The target is a LytTR family DNA-binding domain-containing protein from Burkholderiales, possibly a single domain of it: MPAHLVIADRDQTHVVRCADIEWLEAADNYVNIHLPGRSLLMRRTLAALLKDLGPAMVRTHRGAAVALGAVVAVRARAKGDATVILRSGAEVPCSRQHRAALIQSLQS

The starting binder is a helical minibinder of 89 residues: DDDERAFDAFIQVFGTERVAAVVVRLARRIRSLGLRSDEEQRRAALSLVRSLHRASLAAGEPRVSSSELSRFASALFEFEKRRRERLRR

Predicted starting complex, target first:
């Protein structure tokens, strides 16, 4: 896993510690990168960004991924879906298709 | 398409961090205030974009025209609506 994610933005560059990323959210052609107390939009696909960040991040939904180190609970929902609760209090959807892989990653 | 170009322009004018914050604030307002109609959500989006613009002017940044602010607000509303639809499944 790289130590930092670098995001060019107008006349500045954001340097994000990968260890600070709590969760990722895909929207249109962007990923919203959620950090403690703030977020940044990066023009990337969720899939490409997850490949760069490596196994510390786990996809929970076609549009979402969480940092394993940020997870405090996984709450069941209807029809096998779940909600992932993060240390910050954020609630991230987890589809039934991704639930098993999430639980397996948390157990390793 | 026109919404994608408008959203890209919104980021170019205000930067990724402030636009990301506005996206998060819109989602929070829609949820906490129970805004159900598109009209209510568009009004919330415009209010947030106007508030961002006022703060940017106070910081000495260039004025953005009223028509561009409306264009950004519409793009913000559509962006949030597509975001919610994607996560609902």
């Amino acid at each position: 896993m790289p130590a930092h994610l670098v995001i060019a933005d107008r006349d500045q560059t954001h340097v994000v510690r990968c260890a600070d990323i709590e969760w990722l959210e895909a929207a249109d052609n962007y990923v919203n990168i959620h950090l403690p107390g703030r977020s940044l939009l990066m023009r990337r696909t969720l899939a490409a960004l997850l490949k760069d960040l490596g196994p510390a991040m786990v996809r929970t939904h076609r549009g979402a991924a969480v940092a394993l180190g940020a997870v405090v609970a996984v709450r069941a929902r209807a029809k096998g879906d779940a909600t992932v609760i993060l240390r910050s209090g954020a609630e991230v959807p987890c589809s039934r298709q991704h639930r098993a892989a999430l639980i397996q990653s948390l157990q390793s | 398409d026109d919404d994608e170009r408008a959203f890209d322009a919104f980021i170019q004018v205000f930067g990724t961090e402030r636009v990301a914050a506005v996206v998060v604030r819109l989602a929070r307002r829609i949820r906490s205030l129970g805004l159900r109609s598109d009209e209510e959500q568009r009004r919330a989006a415009l209010s947030l974009v106007r508030s961002l613009h006022r703060a940017s002017l106070a910081a000495g940044e260039p004025r953005v025209s009223s028509s561009e602010l409306s264009r950004f607000a519409s793009a913000l509303f559509e962006f949030e609506k597509r975001r919610r639809e994607r996560l609902r499944r």

The site lies mostly on the target's strands. Binder helices 1 and 2 gather around target Y30 and the stretch from S39 to L41, with target D9, R10, R38 and R43 nearby. Binder helix 4 runs past target E25 to D28 toward H61 and G63. All structures and outcomes here are computed predictions, untested by experiment.

Each candidate is compared with the template, the best design so far. Mutations are always in the binder.

Binder I11 packs against target Y30 and L41, while binder R82 and R83 form salt bridges with target D28 and E25, respectively. Is predicted binding preserved, improved or reduced following I11→F, R82→I and R83→K? Greatly reduced. The model cannot place this candidate with confidence. Removing the charge opposite target D28 may contribute, but the mutations cannot be judged separately.

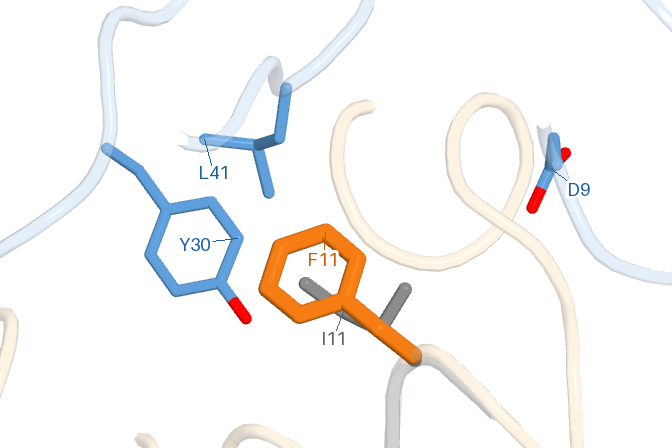
I11→F is overlaid near target D9, Y30 and L41, with the old side chain gray, the new one orange and target residues blue. Throughout, dashed lines are the polar contacts of just the one model drawn; the text follows the consensus of the predictions, so the two can differ.

Binder A21, in helix 2, only grazes target S39. Is A21→F likely to strengthen binding? No, it probably weakens it. The ring finds no lasting partner on the target, so its bulk appears to add nothing. The contacts do not explain why it does harm.

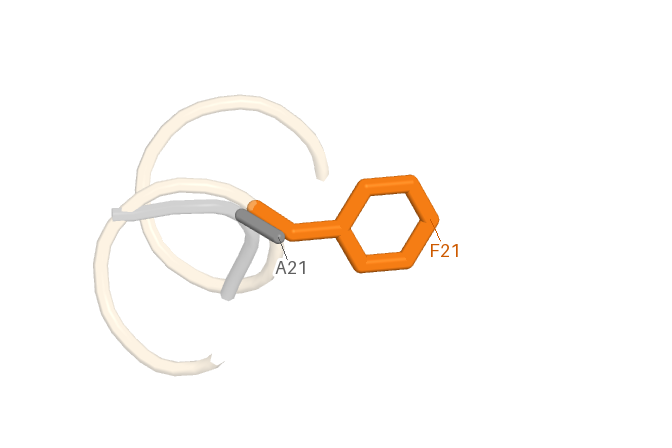
A close-up shows A21→F in the binder.

Binder E17 forms a salt bridge with target R38 and rests against target L40. After E17→D, does predicted binding go down? No, it stays about level, and the template is kept. The shorter acid gives up both contacts, lying against target H14 and near the like charge of target D9. The salt bridge therefore seems dispensable.

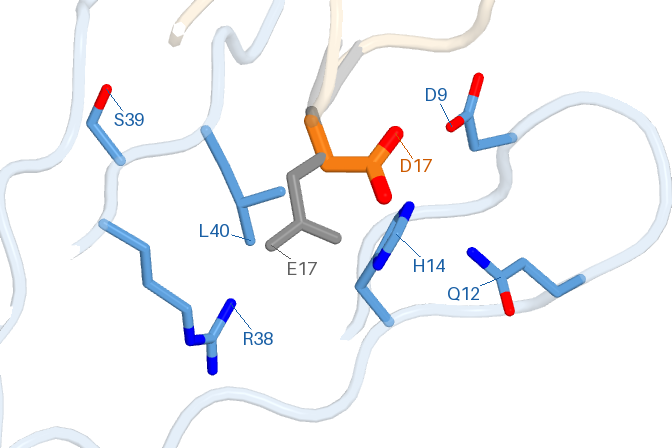
E17→D is shown with target D9, H14, R38 and L40.

Binder F79, in helix 4, lies against target A27, D28 and Y30. Is predicted binding preserved, improved or reduced following F79→Y? Sharply reduced. The tyrosine turns up elsewhere, packing against target H4 and V6 and hydrogen bonding to their backbone, while binder T16 leaves target H14 and binder R86 leaves target A26. This suggests a changed pose, though it does not show why one added hydroxyl would cause it.

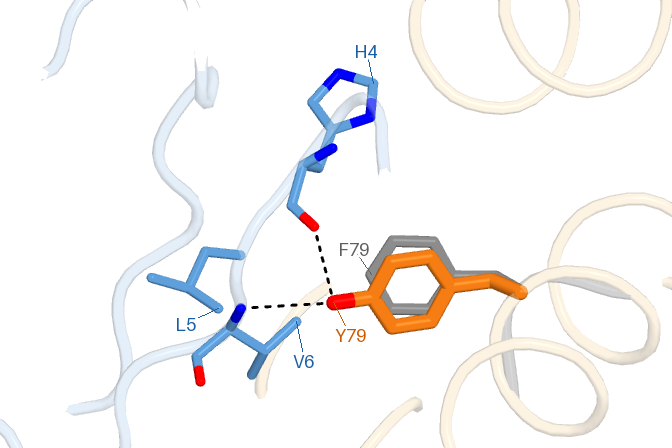
F79→Y is shown in an overlay of the two binders, with target H4, L5 and V6.

Binder T16, in helix 2, touches target D9 and H14 and hydrogen bonds to target D9 and the backbone of L41. Is T16→A likely to strengthen binding? Yes, likely, and this candidate becomes the template. Alanine keeps the backbone hydrogen bond to target D9, packs against D9 and L41, and makes a backbone-to-backbone hydrogen bond with L41. Binder E17 slips off target L40. A smaller side chain plausibly lets the two main chains meet more closely.

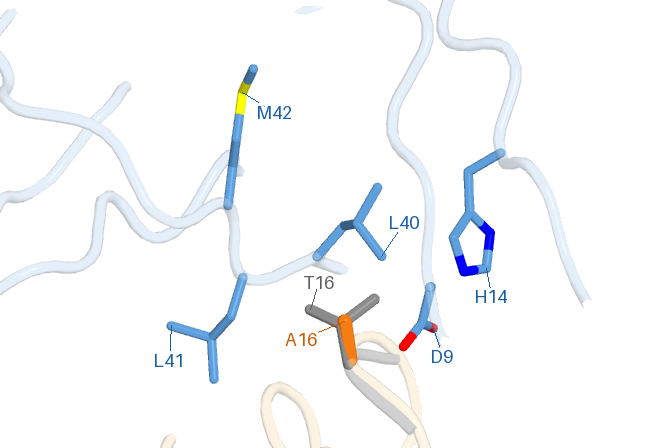
T16→A is shown with target D9, H14, L40 and L41.

Binder A16 now sits against target D9 and L41, binder F79 covers target A27, D28 and Y30, and binder R86 touches target A26. After A16→I, F79→E and R86→Q, does predicted binding go down? Yes, steeply. No reliable pose emerges. A branched side chain may crowd position 16, and glutamate brings negative charge toward target D28, but neither effect is isolated.

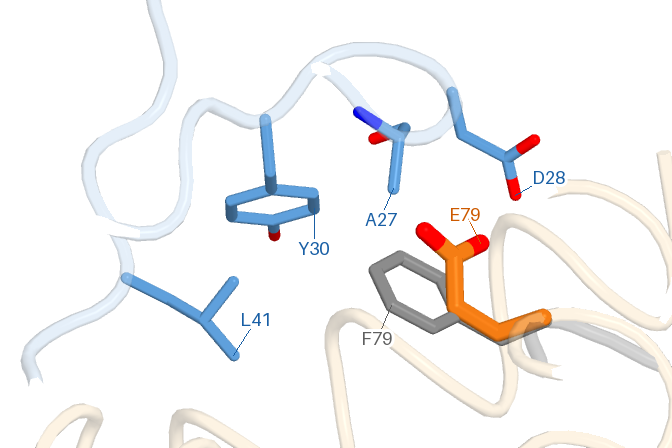
F79→E is overlaid near target A27, D28, Y30 and L41.

Binder R82 both packs against target D28 and pairs with its charge. Is predicted binding preserved, improved or reduced following R82→L? Greatly reduced. Leucine holds no lasting contact with the target. Binder F79 also loses target D28, and distant binder V13 loses its backbone hydrogen bond to target R10. A hydrocarbon side chain cannot pair with a carboxylate, and that pairing may steady the whole interface.

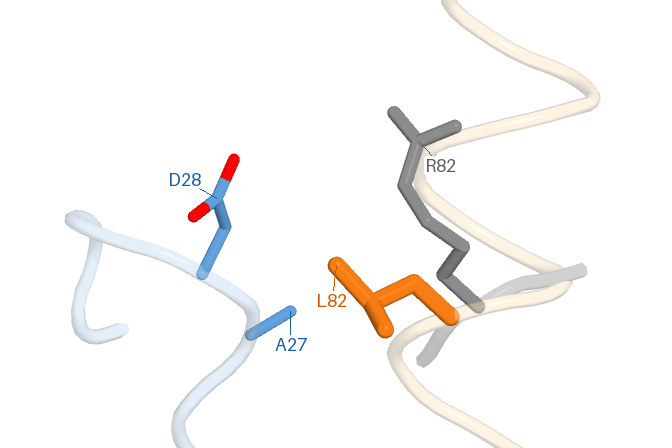
R82→L is shown with target A27 and D28.

Binder A16 meets target D9 and L41, binder R82 pairs with target D28, and binder L87 rests on target G63. Are A16→L, R82→E and L87→F together likely to strengthen binding? No, they probably weaken it severely. The candidate has no dependable placement. An acid facing target D28 should be repelled, although the larger side chains at 16 and 87 could also be responsible.

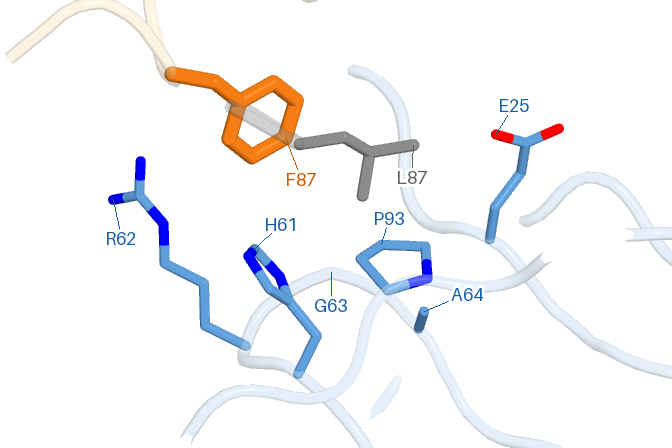
L87→F is overlaid near target H61, R62, G63 and P93.

Binder A20, a turn along helix 2 from A16, nestles against target S39, L40 and L41. After A20→G, does predicted binding go down? Yes, a long way. Glycine makes a backbone hydrogen bond to target S39, but the packing is gone. The methyl group probably fills a useful space, and glycine also tends to loosen a helix.

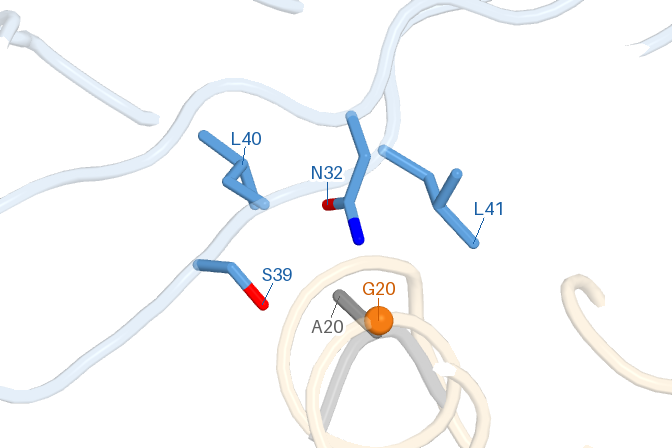
A20→G is shown with target N32, S39, L40 and L41.

Binder A16 lies against target D9 and L41, while binder E17 and R82 form salt bridges with target R38 and D28, respectively. Is predicted binding preserved, improved or reduced following A16→Y, E17→T and R82→N? Heavily reduced. The model settles on no convincing arrangement. A ring at the close backbone contact and the missing charge at 82 are both plausible causes.

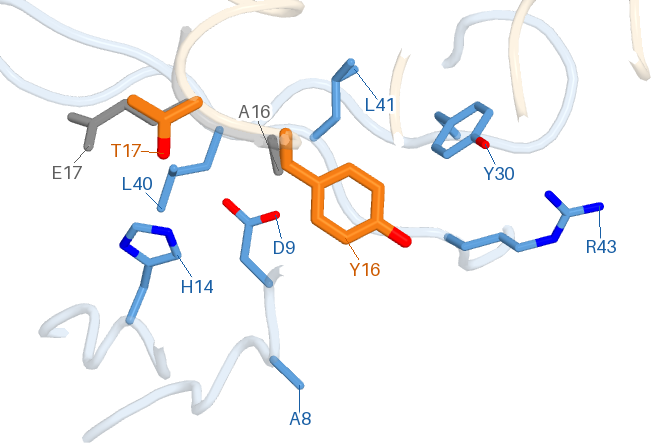
A16→Y and E17→T are shown with target D9, H14, L40 and L41.

Binder Q12 just brushes target R10, binder E17 pairs with target R38, and binder A20 packs against target S39 to L41. Are Q12→E, E17→D and A20→W likely to strengthen binding? No, they probably weaken it greatly. Binder E12 still only brushes target R10, and binder D17 sits near the like charge of target D9. The tryptophan packs against target N32 and L41 and hydrogen bonds to S39.

New salt bridges join binder E61 to target R10 and binder R86 to target D28. However, binder F7 loses target L41, and binder A16 loses both its packing on target D9 and its backbone bond with L41. The bulky ring may be wedging the surfaces apart, though it is not tested alone.

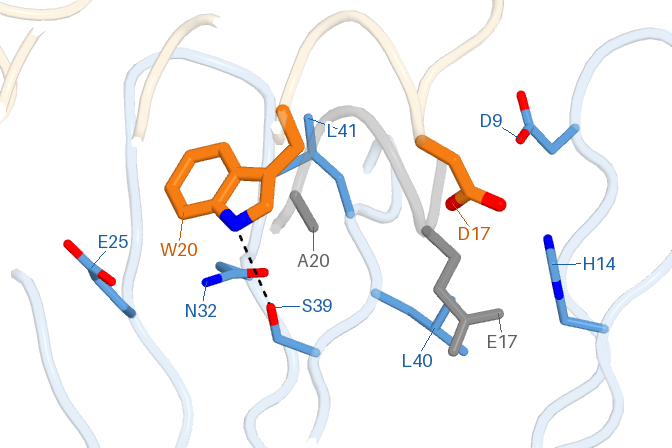
A20→W and E17→D are shown with target D9, N32, S39 and L41.

In the template carrying A16, binder E17 still pairs with target R38. After E17→D alone, does predicted binding go down? No, it holds roughly steady, and the template keeps E17. Aspartate again lies against target H14 and near D9, and binder E4 loses a hydrogen bond to target N29. Position 17 appears to tolerate either acid.

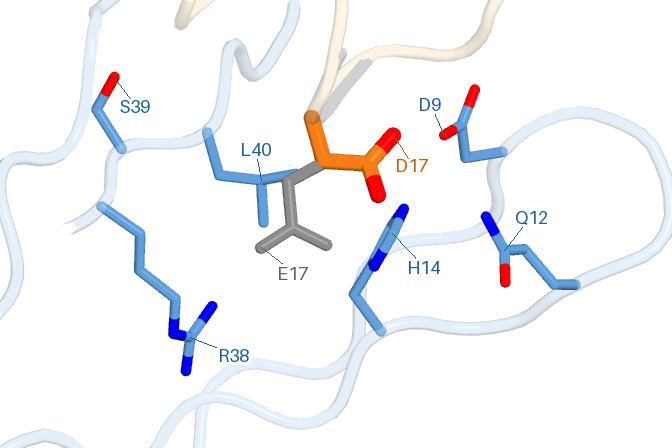
E17→D is shown with target D9, Q12, H14 and R38.

Binder R63, in a loop, and S70, in helix 4, have no lasting target contacts, while binder F79 lies against target A27, D28 and Y30. Is predicted binding preserved, improved or reduced following R63→P, S70→R and F79→Y? Sharply reduced. The new proline and arginine also stay clear of the target, and the tyrosine retains only target A27. Binder A16 loses its packing on target D9, and binder R86 leaves target A26. The cost could come from the ring's reduced contact or from changes within the binder's fold.

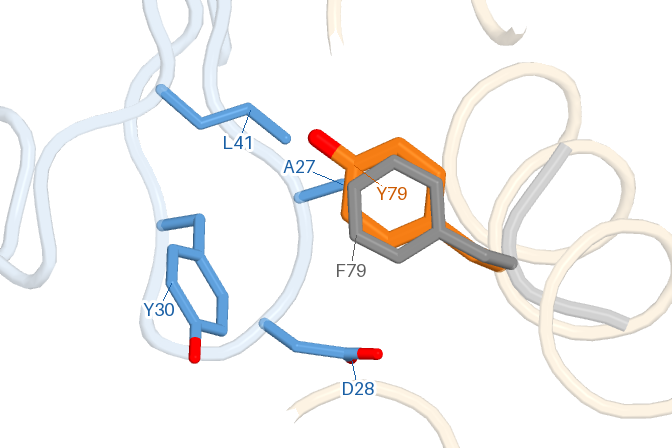
F79→Y is shown with target A27, D28, Y30 and L41.

Binder L87, at the end of helix 4, rests on target G63. Is L87→A likely to strengthen binding? No, it probably weakens it a great deal. Alanine only skims target H61 and P93, and binder R86 loses target A26. A glycine leaves its backbone exposed, and covering it seems to take the reach of a longer side chain.

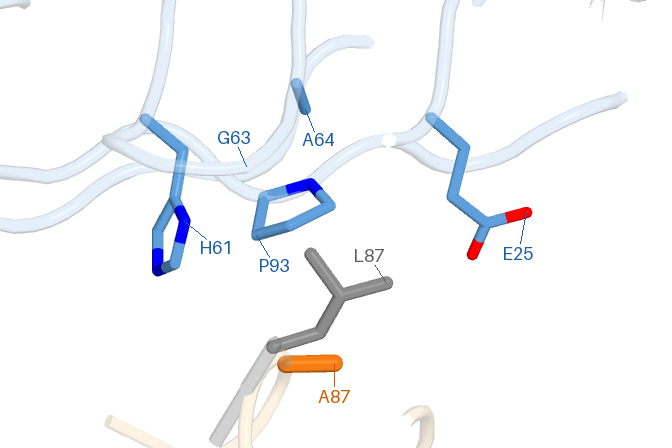
L87→A is shown with target H61, G63, A64 and P93.

Binder I11, in helix 1, packs against target Y30 and L41. After I11→W, does predicted binding go down? Yes, it does. Tryptophan keeps both partners, reaches target R43 and hydrogen bonds to the backbone of target L41, while binder E17 regains target L40. Yet binder A16 no longer packs on target L41, and binder E4 trades its bond to target N29 for a place near the like charge of D28. The larger ring apparently gains contacts at its neighbors' expense.

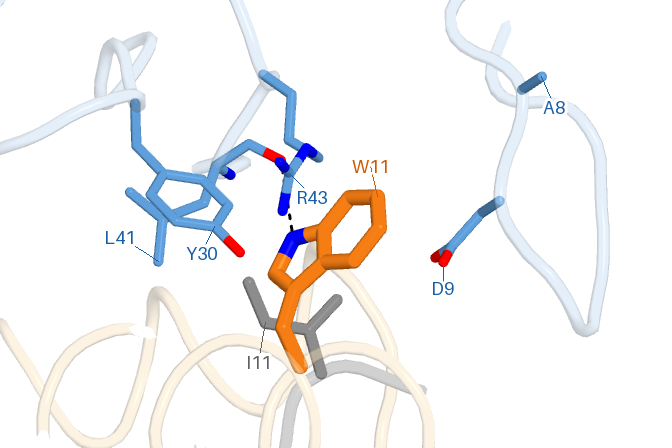
I11→W is shown with target D9, Y30, L41 and R43.

Binder F7 packs against target Y30 and L41, binder V13 makes a backbone hydrogen bond to target R10, and binder A20 meets target S39 to L41. Is predicted binding preserved, improved or reduced following F7→V, V13→N and A20→N? Greatly reduced. The predicted placement is too uncertain to read contacts from. Together the mutations may strip away the nonpolar cover around target L41.

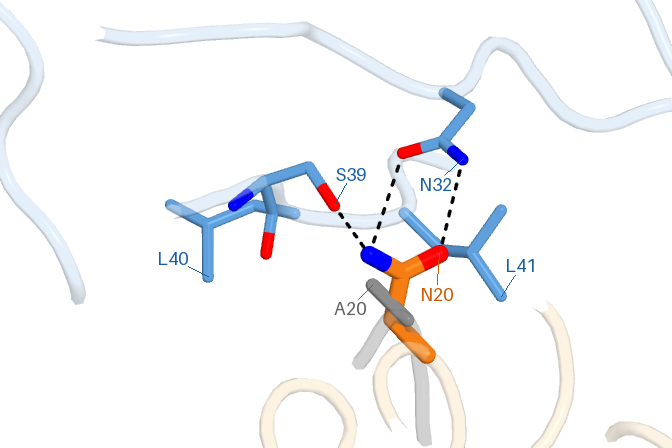
A20→N is shown with target N32, S39, L40 and L41.

Binder V24 lightly brushes target N32, H34 and S39, binder F79 lies against target A27, D28 and Y30, and binder R86 touches target A26. Are V24→T, F79→Y and R86→I likely to strengthen binding? Yes, likely, and this candidate becomes the template. The threonine only brushes target S39, the tyrosine and isoleucine both pack against target A27, and binder A16 gains target L40.

Isoleucine may suit the small nonpolar surface of target A27, and it removes a positive charge from the neighborhood of target R62. No mutation can take the credit alone, however. F79→Y appears in earlier candidates predicted to be far weaker, so its effect seems to depend on its surroundings.

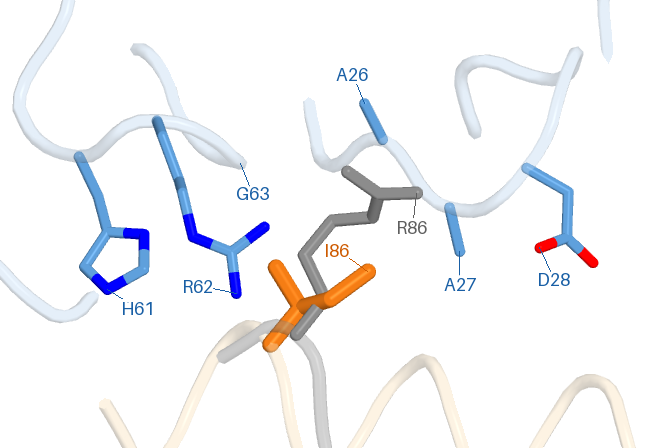
R86→I is shown with target A26, A27, D28 and R62.

The best design overall carries T16→A, V24→T, F79→Y and R86→I. It is predicted to bind better than the starting binder, with a confidently modelled interface: DDDERAFDAFIQVFGAERVAAVVTRLARRIRSLGLRSDEEQRRAALSLVRSLHRASLAAGEPRVSSSELSRFASALFEYEKRRREILRR

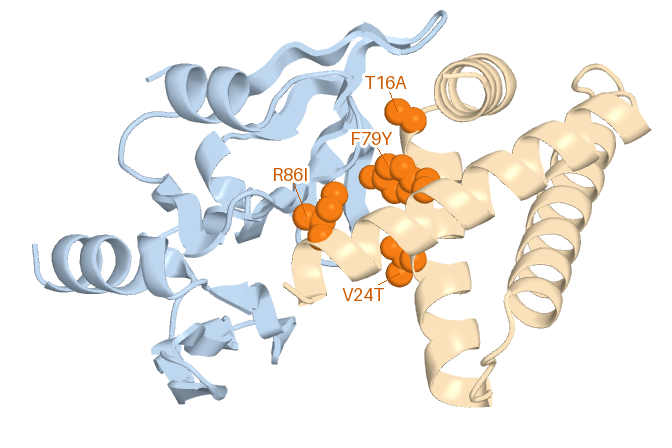
The final complex has the target in pale blue, the binder in pale orange and the side chains that differ from the start as orange spheres.

The predictions favor a close, largely nonpolar fit around target Y30 and L41. Binder F7 and I11 cover both residues and V19 adds to the cover on L41, while binder D8 hydrogen bonds to target Y30 and pairs with R43. Alanine is favored at binder 16, where the backbones meet, and at 20, where even losing the methyl group is costly. Binder 17 accepts either acid.

Along helix 4, the predictions favor arginine at 82 opposite target D28 and leucine at 87 over target G63 and P93. Binder R83 pairs with target E25, though it is never changed alone. Y79 and I86 around target A27 are supported only in combination with T24.

The predictions argue against removing the charge at 82, shrinking 20 or 87, adding bulky rings at 11 or 21, and introducing Y79 by itself. Larger side chains at 16 and 20 also look unfavorable, though that evidence comes only from combined mutations.